Nanobody variants against a Leptospira acetyltransferase

The target was an acetyltransferase from Leptospira, possibly a single domain of the full protein. The site was a largely hydrophobic surface formed by a short helix and its neighbouring loops, and the binder was a 117-residue nanobody. All structures and outcomes here were computed, and no affinity was measured.

Target sequence: MQKEFTFYKNYREKEKLREAFFQFTPKALYGADFRLWYQLGFWENSYIPYSFFKDEIIVSNASVCEIKIILNGQEFDAVQLATVGTLPEYQHQGLSRKLIEHILEDYKSKTSFFFYLETKTY

Starting nanobody: QLQLVESGGGLVQAGGSLRLSCTASGSGYNMGWFRQGPGKEREFVAVIKSKNGKTYYVDSVKGRFTISRDNAKNTLYLQMNSLKSEDTAVYYCAAIRNMGPYFIIYWGKGTRVTVSS

Predicted starting complex, target first:
Amino acid sequence: MQKEFTFYKNYREKEKLREAFFQFTPKALYGADFRLWYQLGFWENSYIPYSFFKDEIIVSNASVCEIKIILNGQEFDAVQLATVGTLPEYQHQGLSRKLIEHILEDYKSKTSFFFYLETKTY
Amino acid sequence: QLQLVESGGGLVQAGGSLRLSCTASGSGYNMGWFRQGPGKEREFVAVIKSKNGKTYYVDSVKGRFTISRDNAKNTLYLQMNSLKSEDTAVYYCAAIRNMGPYFIIYWGKGTRVTVSS
């Protein structure tokens, strides 16, 4: 039983890792076409995937969308979680929780707000 | 209701040039070109972003094709230079609305480009 995973984040510019992301998302996020989304220029610097890899494939992902919100005329930095999923064979091992913990640590002193919309955590 | 009308397709010899046009009845969309060659799936060619005007191309057309937009005329262009036989396809104008991790594409009817050897 192999339990070792390699962690990568923010790898848009790394073609091999980016390709693994495109292979992962249809398996974990039914109907999503992230390859065309990337080709159209929608993958910007504010979208940051956090992923566990095994044997060059992604097995679990949670992504950050860096956003700005306005409250009472004042601008604040915030994070929206997106693209959260784990391949069925690797579920129930705490992988998504570990990815979210990574994100919380990276942003603990940088933002006042976290949002997690619509999609349930696996 | 958005209307997209392409024009400018035709028969051209390899190495030649064509300019495609697309007139849109609305504004505010990311605008692009897709193509479908014989026996192939429709593929992305080029897009120009509505907000900042940035352009993106499929690798096979970089340096040969230029997408541009005339906002006063609501017209999208694709300048195609150094045409190759593999560029033979029906070319579709597309209006694209970004909806977060997904998008909606509105299609034109297409204009045929045939590149002969």
């Amino acid at each position: 039983m192999q339990k070792e995973f390699t962690f990568y984040k923010n790898y848009r510019e790394k073609e091999k890792l980016r390709e693994a992301f495109f292979q992962f998302t249809p398996k974990a996020l039914y109907g999503a076409d992230f390859r065309l989304w990337y080709q159209l220029g929608f993958w910007e610097n504010s979208y940051i995937p956090y992923s566990f890899f095994k044997d060059e494939i992604i097995v679990s992902n949670a992504s950050v969308c860096e956003i700005k919100i306005i409250l009472n005329g004042q601008e604040f930095d915030a994070v929206q979680l997106a693209t959260v999923g784990t391949l069925p064979e690797y579920q129930h091992q705490g992988l998504s929780r570990k990815l979210i913990e990574h994100i919380l640590e990276d942003y603990k002193s940088k933002t006042s707000f976290f949002f997690y919309l619509e999609t349930k955590t696996y | 209701q958005l209307q997209l009308v392409e024009s400018g397709g035709g028969l051209v010899q390899a190495g030649g040039s064509l300019r495609l046009s697309c007139t849109a009845s609305g504004s505010g969309y990311n605008m692009g070109w897709f193509r479908q060659g014989p026996g192939k799936e429709r593929e992305f060619v080029a897009v120009i972003k509505s907000k900042n005007g940035k352009t993106y191309y499929v690798d096979s057309v970089k340096g040969r094709f230029t997408i541009s937009r005339d906002n006063a005329k609501n017209t999208l262009y694709l300048q195609m230079n150094s045409l190759k036989s593999e560029d033979t396809a029906v070319y579709y104008c597309a209006a694209i609305r970004n909806m977060g991790p997904y998008f909606i594409i509105y299609w034109g009817k297409g204009t045929r480009v045939t590149v002969s050897s």

Residues are numbered sequentially along each chain, not by an antibody convention. In the starting model, binder Phe34, Phe44, Val47, Tyr56, Ile96 and Phe103 gathered around the helix face bearing target Leu36 and Leu40. Binder Asn30, Lys49 and Asn98 met target Phe42 in the following loop, while binder Pro101 touched target Phe34. Each trial mutated the best design so far, called the template, and was compared with it.

Trial 1. Phe103→Leu changed a binder residue that lay against target Leu36, Trp37, Leu40 and Phe42. The variant was predicted to bind more tightly and became the template. Leucine kept all those contacts, while binder Asn98 gained a hydrogen bond to target Trp37 and binder Tyr102 reached target Gly31 and Ala32. The smaller hydrophobic side chain may have let the surrounding binder loop settle closer.

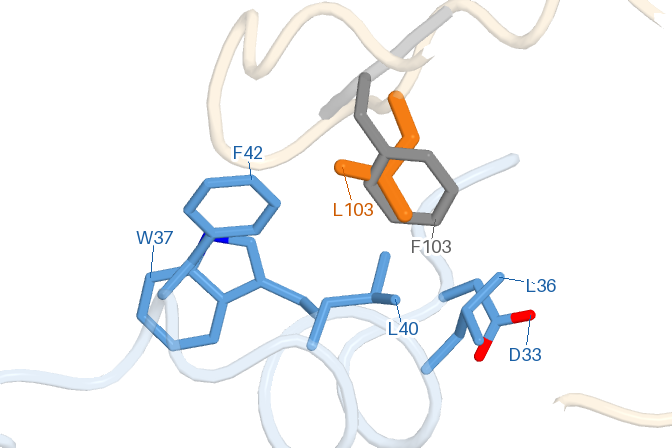
Phe103→Leu beside target Leu36, Trp37, Leu40 and Phe42, with the old side chain in gray, the new one in orange and target residues in blue. These views use one predicted model apiece and draw its polar contacts as dashes; the text counts only contacts that most of the models share.

Trial 2. Ile96→Val shortened a binder side chain in contact with target Leu40 and Phe42. Predicted binding was about the same, and the template kept isoleucine. Valine held on to Phe42 but no longer reached Leu40, which suggested that a slightly smaller branched hydrophobic residue could fill this space adequately.

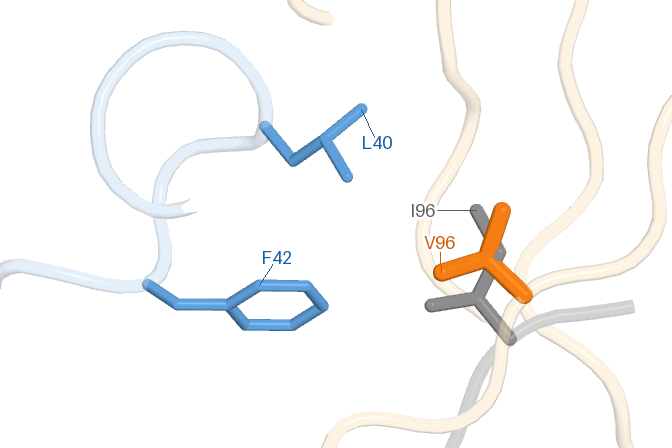
Ile96→Val with target Leu40 and Phe42.

Trial 3. Val47→Phe enlarged a binder framework residue resting on target Leu40. This design was predicted to bind more weakly and was set aside. The ring touched both Leu40 and Phe42, but binder Asn30 and Ile96 lost their contacts with Phe42, and binder Tyr102 lost target Gly31. The added bulk probably displaced neighbours that already fitted the surface.

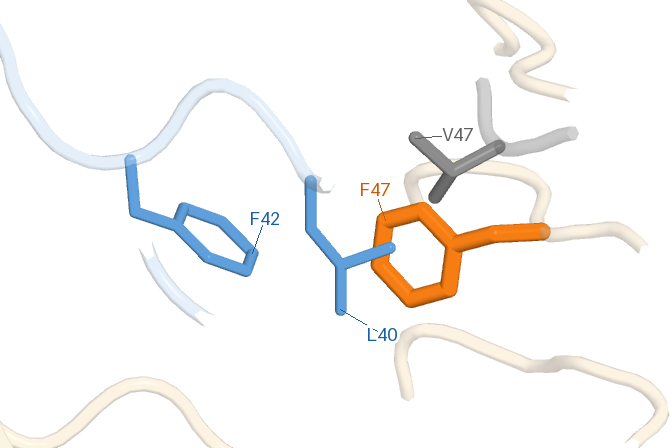
Val47→Phe next to target Leu40 and Phe42.

Trial 4. Lys49→Asn replaced a binder lysine that hydrogen-bonded to the backbone of target Gly41, leaned on Phe42 and formed a salt bridge with Glu44. The prediction was essentially unchanged, so lysine stayed. Asparagine only grazed Phe42 and made neither polar interaction. Those interactions may have contributed little overall, as is common where water competes for the same groups.

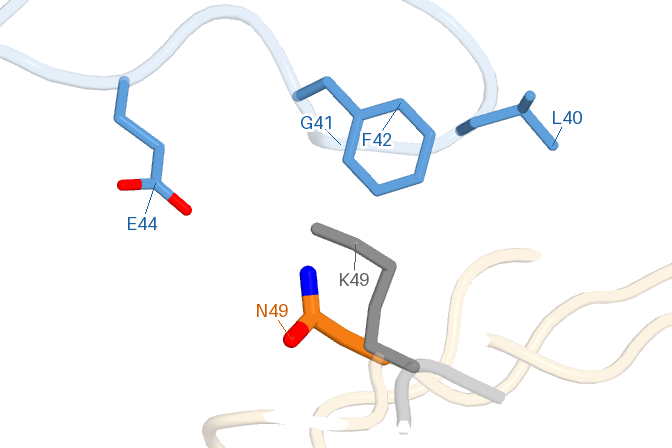
Lys49→Asn near target Gly41, Phe42 and Glu44.

Trial 5. Leu103→Met altered the binder residue facing target Leu36, Trp37, Leu40 and Phe42. The variant was predicted to bind about as tightly as the template, which retained leucine. Methionine covered the same residues, although binder Tyr102 slipped off target Gly31. The patch appeared to accept either a branched or a flexible nonaromatic hydrophobic side chain.

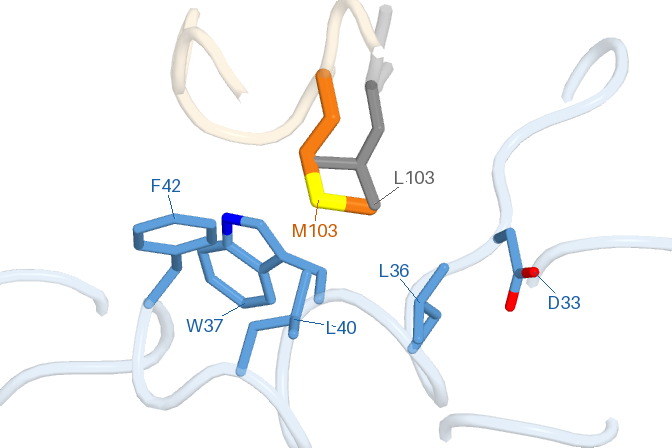
Leu103→Met among target Leu36, Trp37, Leu40 and Phe42.

Trial 6. Tyr102→Phe removed the hydroxyl from a binder ring lying over target Gly31 and Ala32. Modelled binding held level, and the mutation was not carried forward. Phenylalanine made the same contacts, so the hydroxyl seemed dispensable in this template.

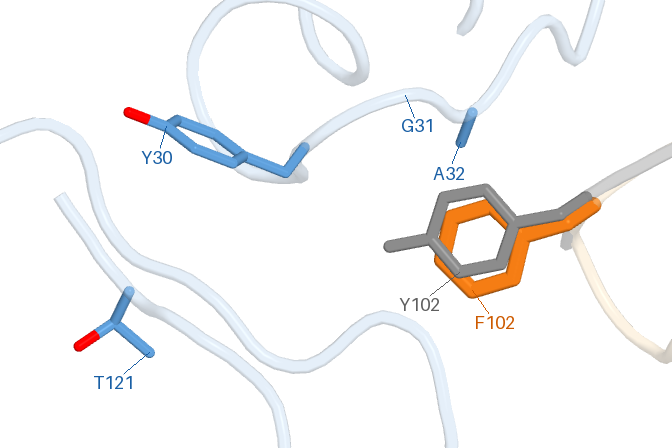
Tyr102→Phe alongside target Tyr30, Gly31 and Ala32.

Trial 7. Tyr102→Arg exchanged that same ring on target Gly31 and Ala32 for a long, charged side chain. There was no appreciable change in predicted binding, and tyrosine remained. Arginine found no consistent partner on the target. The ring's contact with this loop was therefore probably a minor contribution at this stage.

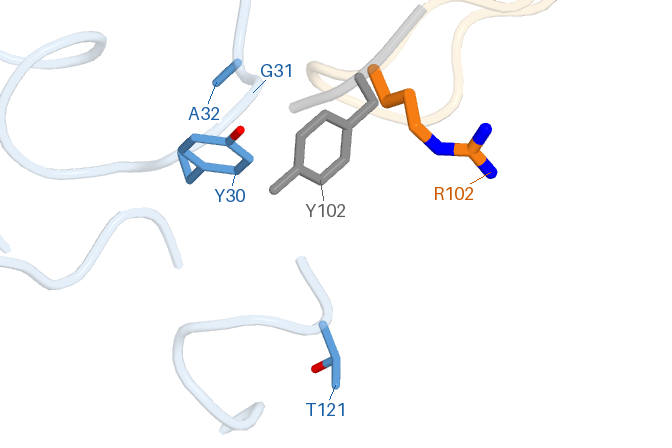
Tyr102→Arg by target Tyr30, Gly31 and Ala32.

Trial 8. Tyr56→Leu replaced a binder aromatic that covered target Leu40 and Gly41. Variant and template were predicted to bind similarly, so the template stood. Leucine touched only Leu40. Binder Lys49 gained a hydrogen bond to the Leu40 backbone but lost its salt bridge to target Glu44, and binder Phe44 lost target Leu36. These shifts may have roughly cancelled.

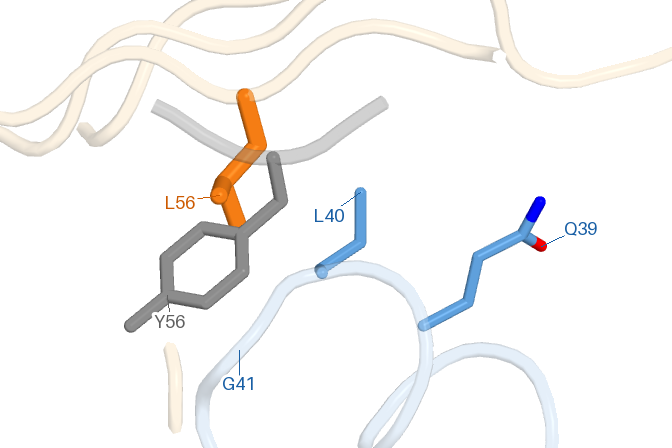
Tyr56→Leu with target Gln39, Leu40 and Gly41.

Trial 9. Met99→Tyr changed a binder loop residue that had no persistent contact with the target. Tighter binding was predicted, and the mutation joined the template. Tyrosine made no lasting contact either, but binder Pro101 gained a main-chain hydrogen bond with target Asp33, and binder Lys49 bonded to the backbone of target Leu40. Meanwhile Lys49 lost its salt bridge, binder Ile96 left target Phe42, and binder Asn98 lost its bond to target Trp37. No direct contact explained the gain, though an effect on loop shape was plausible.

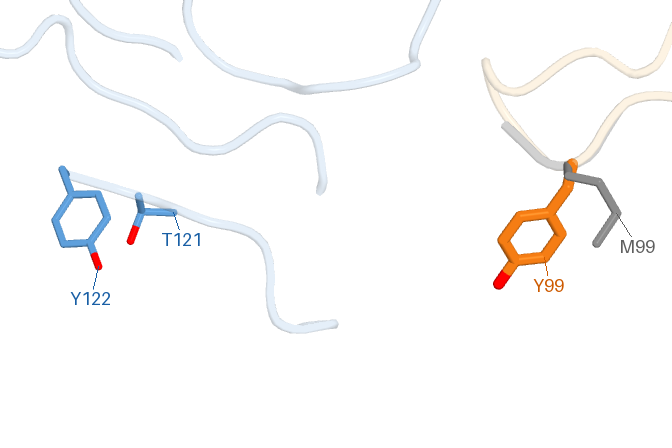
Met99→Tyr, shown with target Thr121 and Tyr122.

Trial 10. Pro101→Asn removed a binder proline that touched target Ala32 and Phe34 and shared a backbone hydrogen bond with Asp33. The variant was predicted to bind more weakly, and proline was kept. Asparagine still met target Phe34 and bonded to Thr83, and binder Leu103 picked up target Trp37, but the Ala32 and Asp33 interactions disappeared. Proline's rigid ring probably helped hold the loop in a suitable shape.

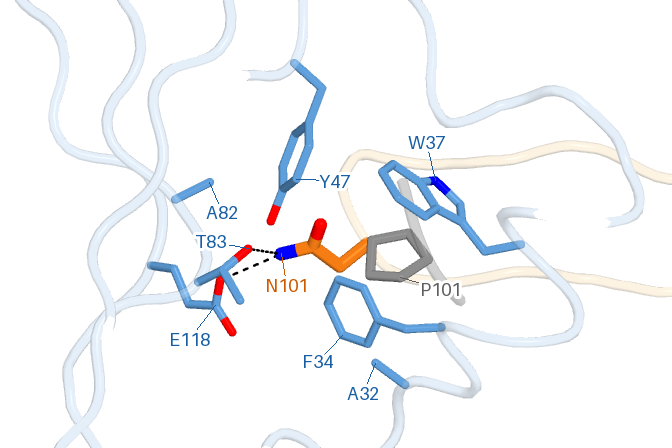
Pro101→Asn amid target Ala32, Phe34, Trp37 and Thr83.

Trial 11. Ile96→Phe put an aromatic ring where the binder's isoleucine met target Leu40. This variant was predicted to bind far more weakly and was dropped. It could not be placed reliably on the target, so its contacts were unknown. Since valine had been tolerated, a reasonable inference was that the ring was too large for the space.

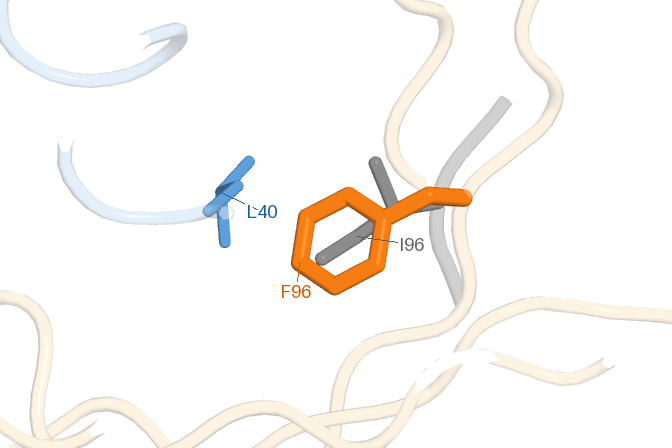
Ile96→Phe laid onto the template's pose, beside target Leu40.

Trial 12. Ile96→Ser placed a small polar residue at the same contact with target Leu40. Predicted binding was much weaker, leaving the template unchanged. No dependable model of the complex emerged. Serine was unlikely to crowd anything, so the likelier cost was lost hydrophobic packing, either against the target or within the nanobody.

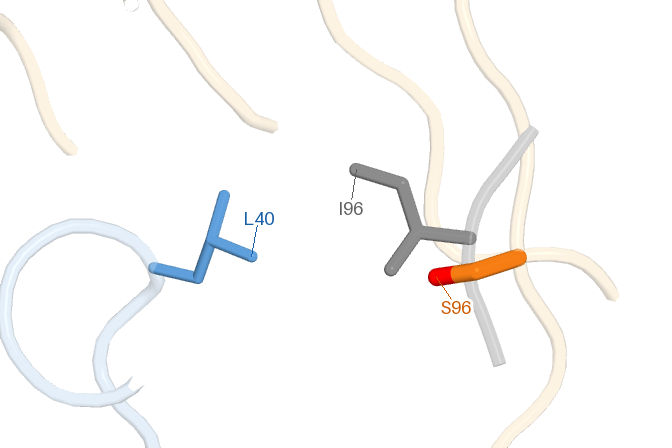
Ile96→Ser superimposed on the template's pose, with target Leu40.

Trial 13. Lys49→Tyr replaced the binder lysine, which now bonded to the backbones of target Leu40 and Gly41 and rested on Phe42. The design was predicted to bind far more weakly and was not kept. Tyrosine reproduced all those interactions, so the contacts did not explain the drop. Given the earlier tolerance of asparagine, a bulky, rigid ring may have been hard to accommodate.

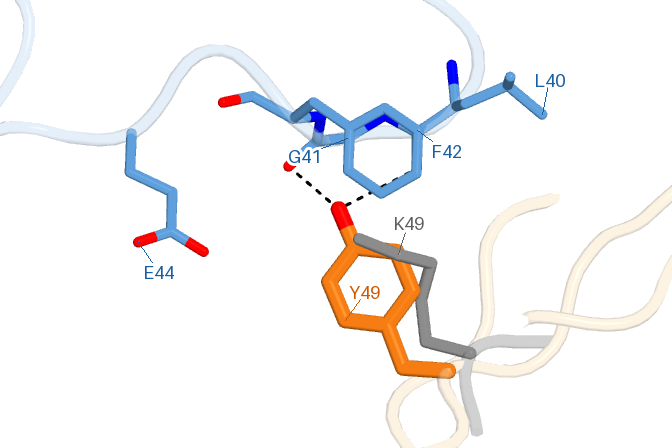
Lys49→Tyr near target Leu40, Gly41, Phe42 and Glu44.

Trial 14. Tyr102→Asn substituted a short amide for the binder ring on target Gly31 and Ala32. Weaker binding was predicted, and tyrosine stayed. Asparagine merely brushed Ala32. Binder Pro101 and Lys49 lost their hydrogen bonds to target Asp33 and Leu40, respectively, although binder Ile96 gained target Phe42 and binder Leu103 gained target Trp37. Arginine had given up the ring's contacts without penalty in an earlier template, so altered loop geometry seemed a better explanation than lost packing alone.

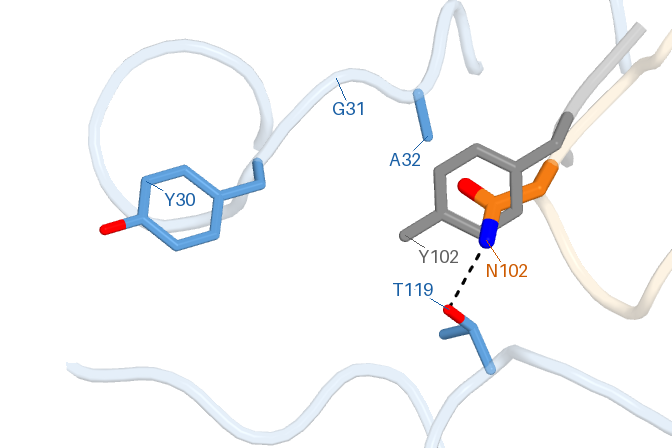
Tyr102→Asn next to target Tyr30, Gly31 and Ala32.

Trial 15. Gly100→Phe added a large side chain where the binder had only skimmed target Trp37. The variant was predicted to bind more tightly and took over as the template. The ring nestled against target Phe34, Trp37, Tyr47 and Ala82. Binder Pro101 traded its interactions with target Ala32 and Asp33 for contact with Leu29, and binder Leu103 gained Trp37. Filling a largely aromatic pocket that glycine had left vacant probably outweighed the losses.

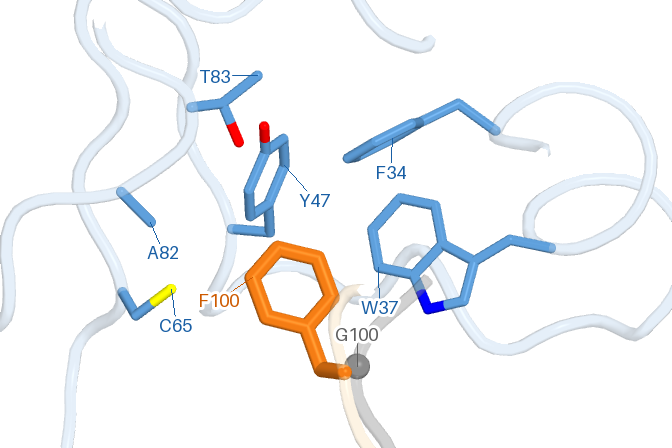
Gly100→Phe with target Phe34, Trp37, Tyr47 and Ala82.

Trial 16. Ile96→Arg brought a long, positively charged side chain to the binder's contact with target Leu40. It was predicted to bind much more weakly, and isoleucine was retained. The binding orientation was too uncertain for contacts to be assigned. Both excess length and the cost of burying a charge against a nonpolar surface could have contributed.

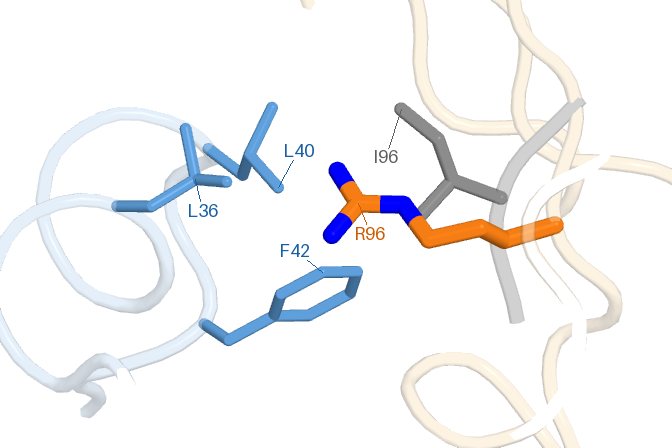
Ile96→Arg overlaid on the template's pose, near target Leu36, Leu40 and Phe42.

Trial 17. Asn98→Met swapped a polar binder residue on target Phe42 for a hydrophobic one. Computed binding stayed about the same, so the template kept asparagine. Methionine touched target Trp37 as well as Phe42, and binder Pro101 regained target Ala32. The extra contacts brought no evident benefit, suggesting that this position was fairly permissive.

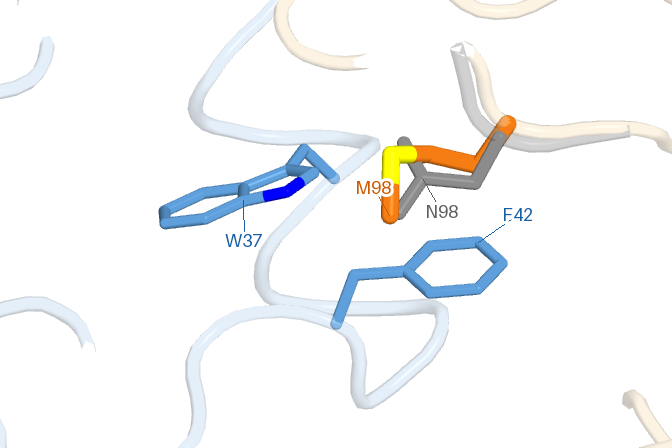
Asn98→Met beside target Trp37 and Phe42.

Trial 18. Phe100→Asp put a short acid in place of the binder ring lodged among target Phe34, Trp37, Tyr47 and Ala82. The variant was predicted to bind more weakly and was discarded. Aspartate hydrogen-bonded to Trp37 but gave up the ring's packing. Nearby binder residues also shifted: Ile96 moved from target Leu40 to Phe42, Pro101 moved from target Leu29 to Trp37, and Tyr102 met target Phe34 while losing a bond to the Tyr30 backbone. The new hydrogen bond apparently could not repay the loss of hydrophobic burial.

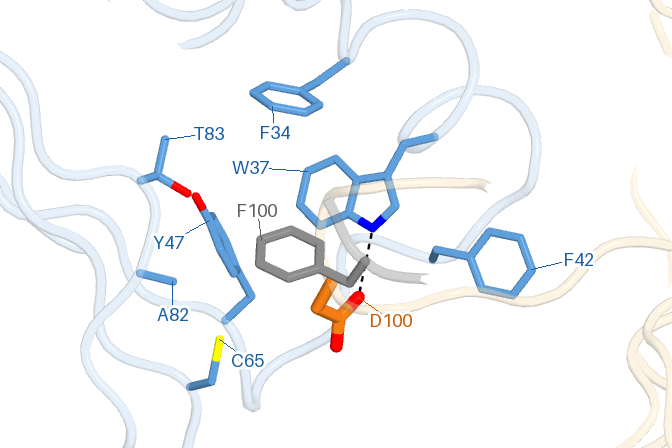
Phe100→Asp among target Phe34, Trp37, Tyr47 and Ala82.

Trial 19. Phe100→Met offered the same target pocket, lined by Phe34, Trp37, Tyr47 and Ala82, a flexible hydrophobic chain in place of the ring. Predicted binding weakened, and phenylalanine stayed. Methionine reached target Trp37, Tyr47 and Cys65 but missed Phe34 and Ala82. Binder Pro101 lost target Leu29, and binder Lys49 exchanged its bond to target Leu40 for the Glu44 salt bridge. Hydrophobicity alone seemed insufficient, with a broad, flat ring better suited to the aromatic lining.

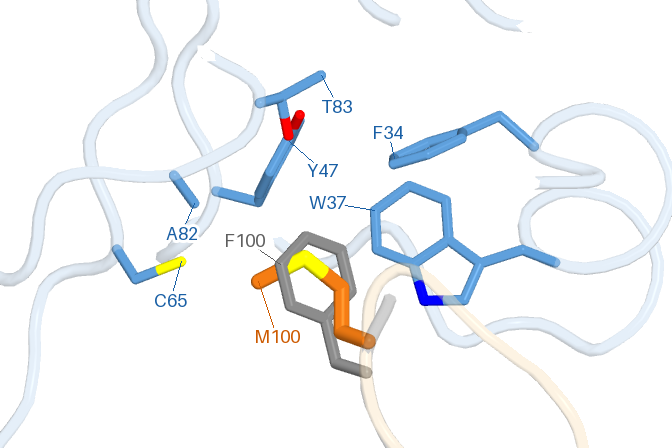
Phe100→Met with target Phe34, Trp37, Tyr47, Cys65 and Ala82.

The best design overall was the template from trial 15, carrying Met99→Tyr + Gly100→Phe + Phe103→Leu. It was predicted to bind far more tightly than the starting nanobody, although confidence in its modelled interface was only moderate.

Final nanobody: QLQLVESGGGLVQAGGSLRLSCTASGSGYNMGWFRQGPGKEREFVAVIKSKNGKTYYVDSVKGRFTISRDNAKNTLYLQMNSLKSEDTAVYYCAAIRNYFPYLIIYWGKGTRVTVSS

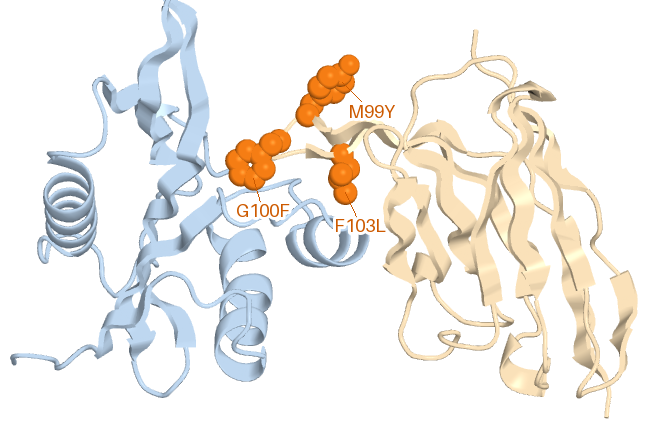
The whole final complex, with the target in pale blue, the binder in pale orange and the side chains that differ from the start as orange spheres.

The predictions favored a binder that covered two adjoining hydrophobic areas with well-fitted side chains. The pocket of target Phe34, Trp37, Tyr47 and Ala82 preferred phenylalanine at binder position 100 over glycine, methionine or aspartate. The surface around target Leu36, Leu40 and Phe42 preferred moderately sized, nonaromatic residues: leucine or methionine at binder position 103, isoleucine or valine at 96, and valine at 47. Proline at 101 and tyrosine at 99 were also favored, possibly for the shape they gave the binder loop.

Binder positions 56 and 98 each tolerated the replacement tried, position 49 accepted asparagine, and position 102 accepted phenylalanine or arginine. The predictions argued most strongly against an aromatic, small polar or charged residue at 96 and against tyrosine at 49, and also against phenylalanine at 47 and asparagine at 101 or 102. Aromatic bulk was favored where a pocket could receive it, while extra contacts alone did not assure tighter predicted binding.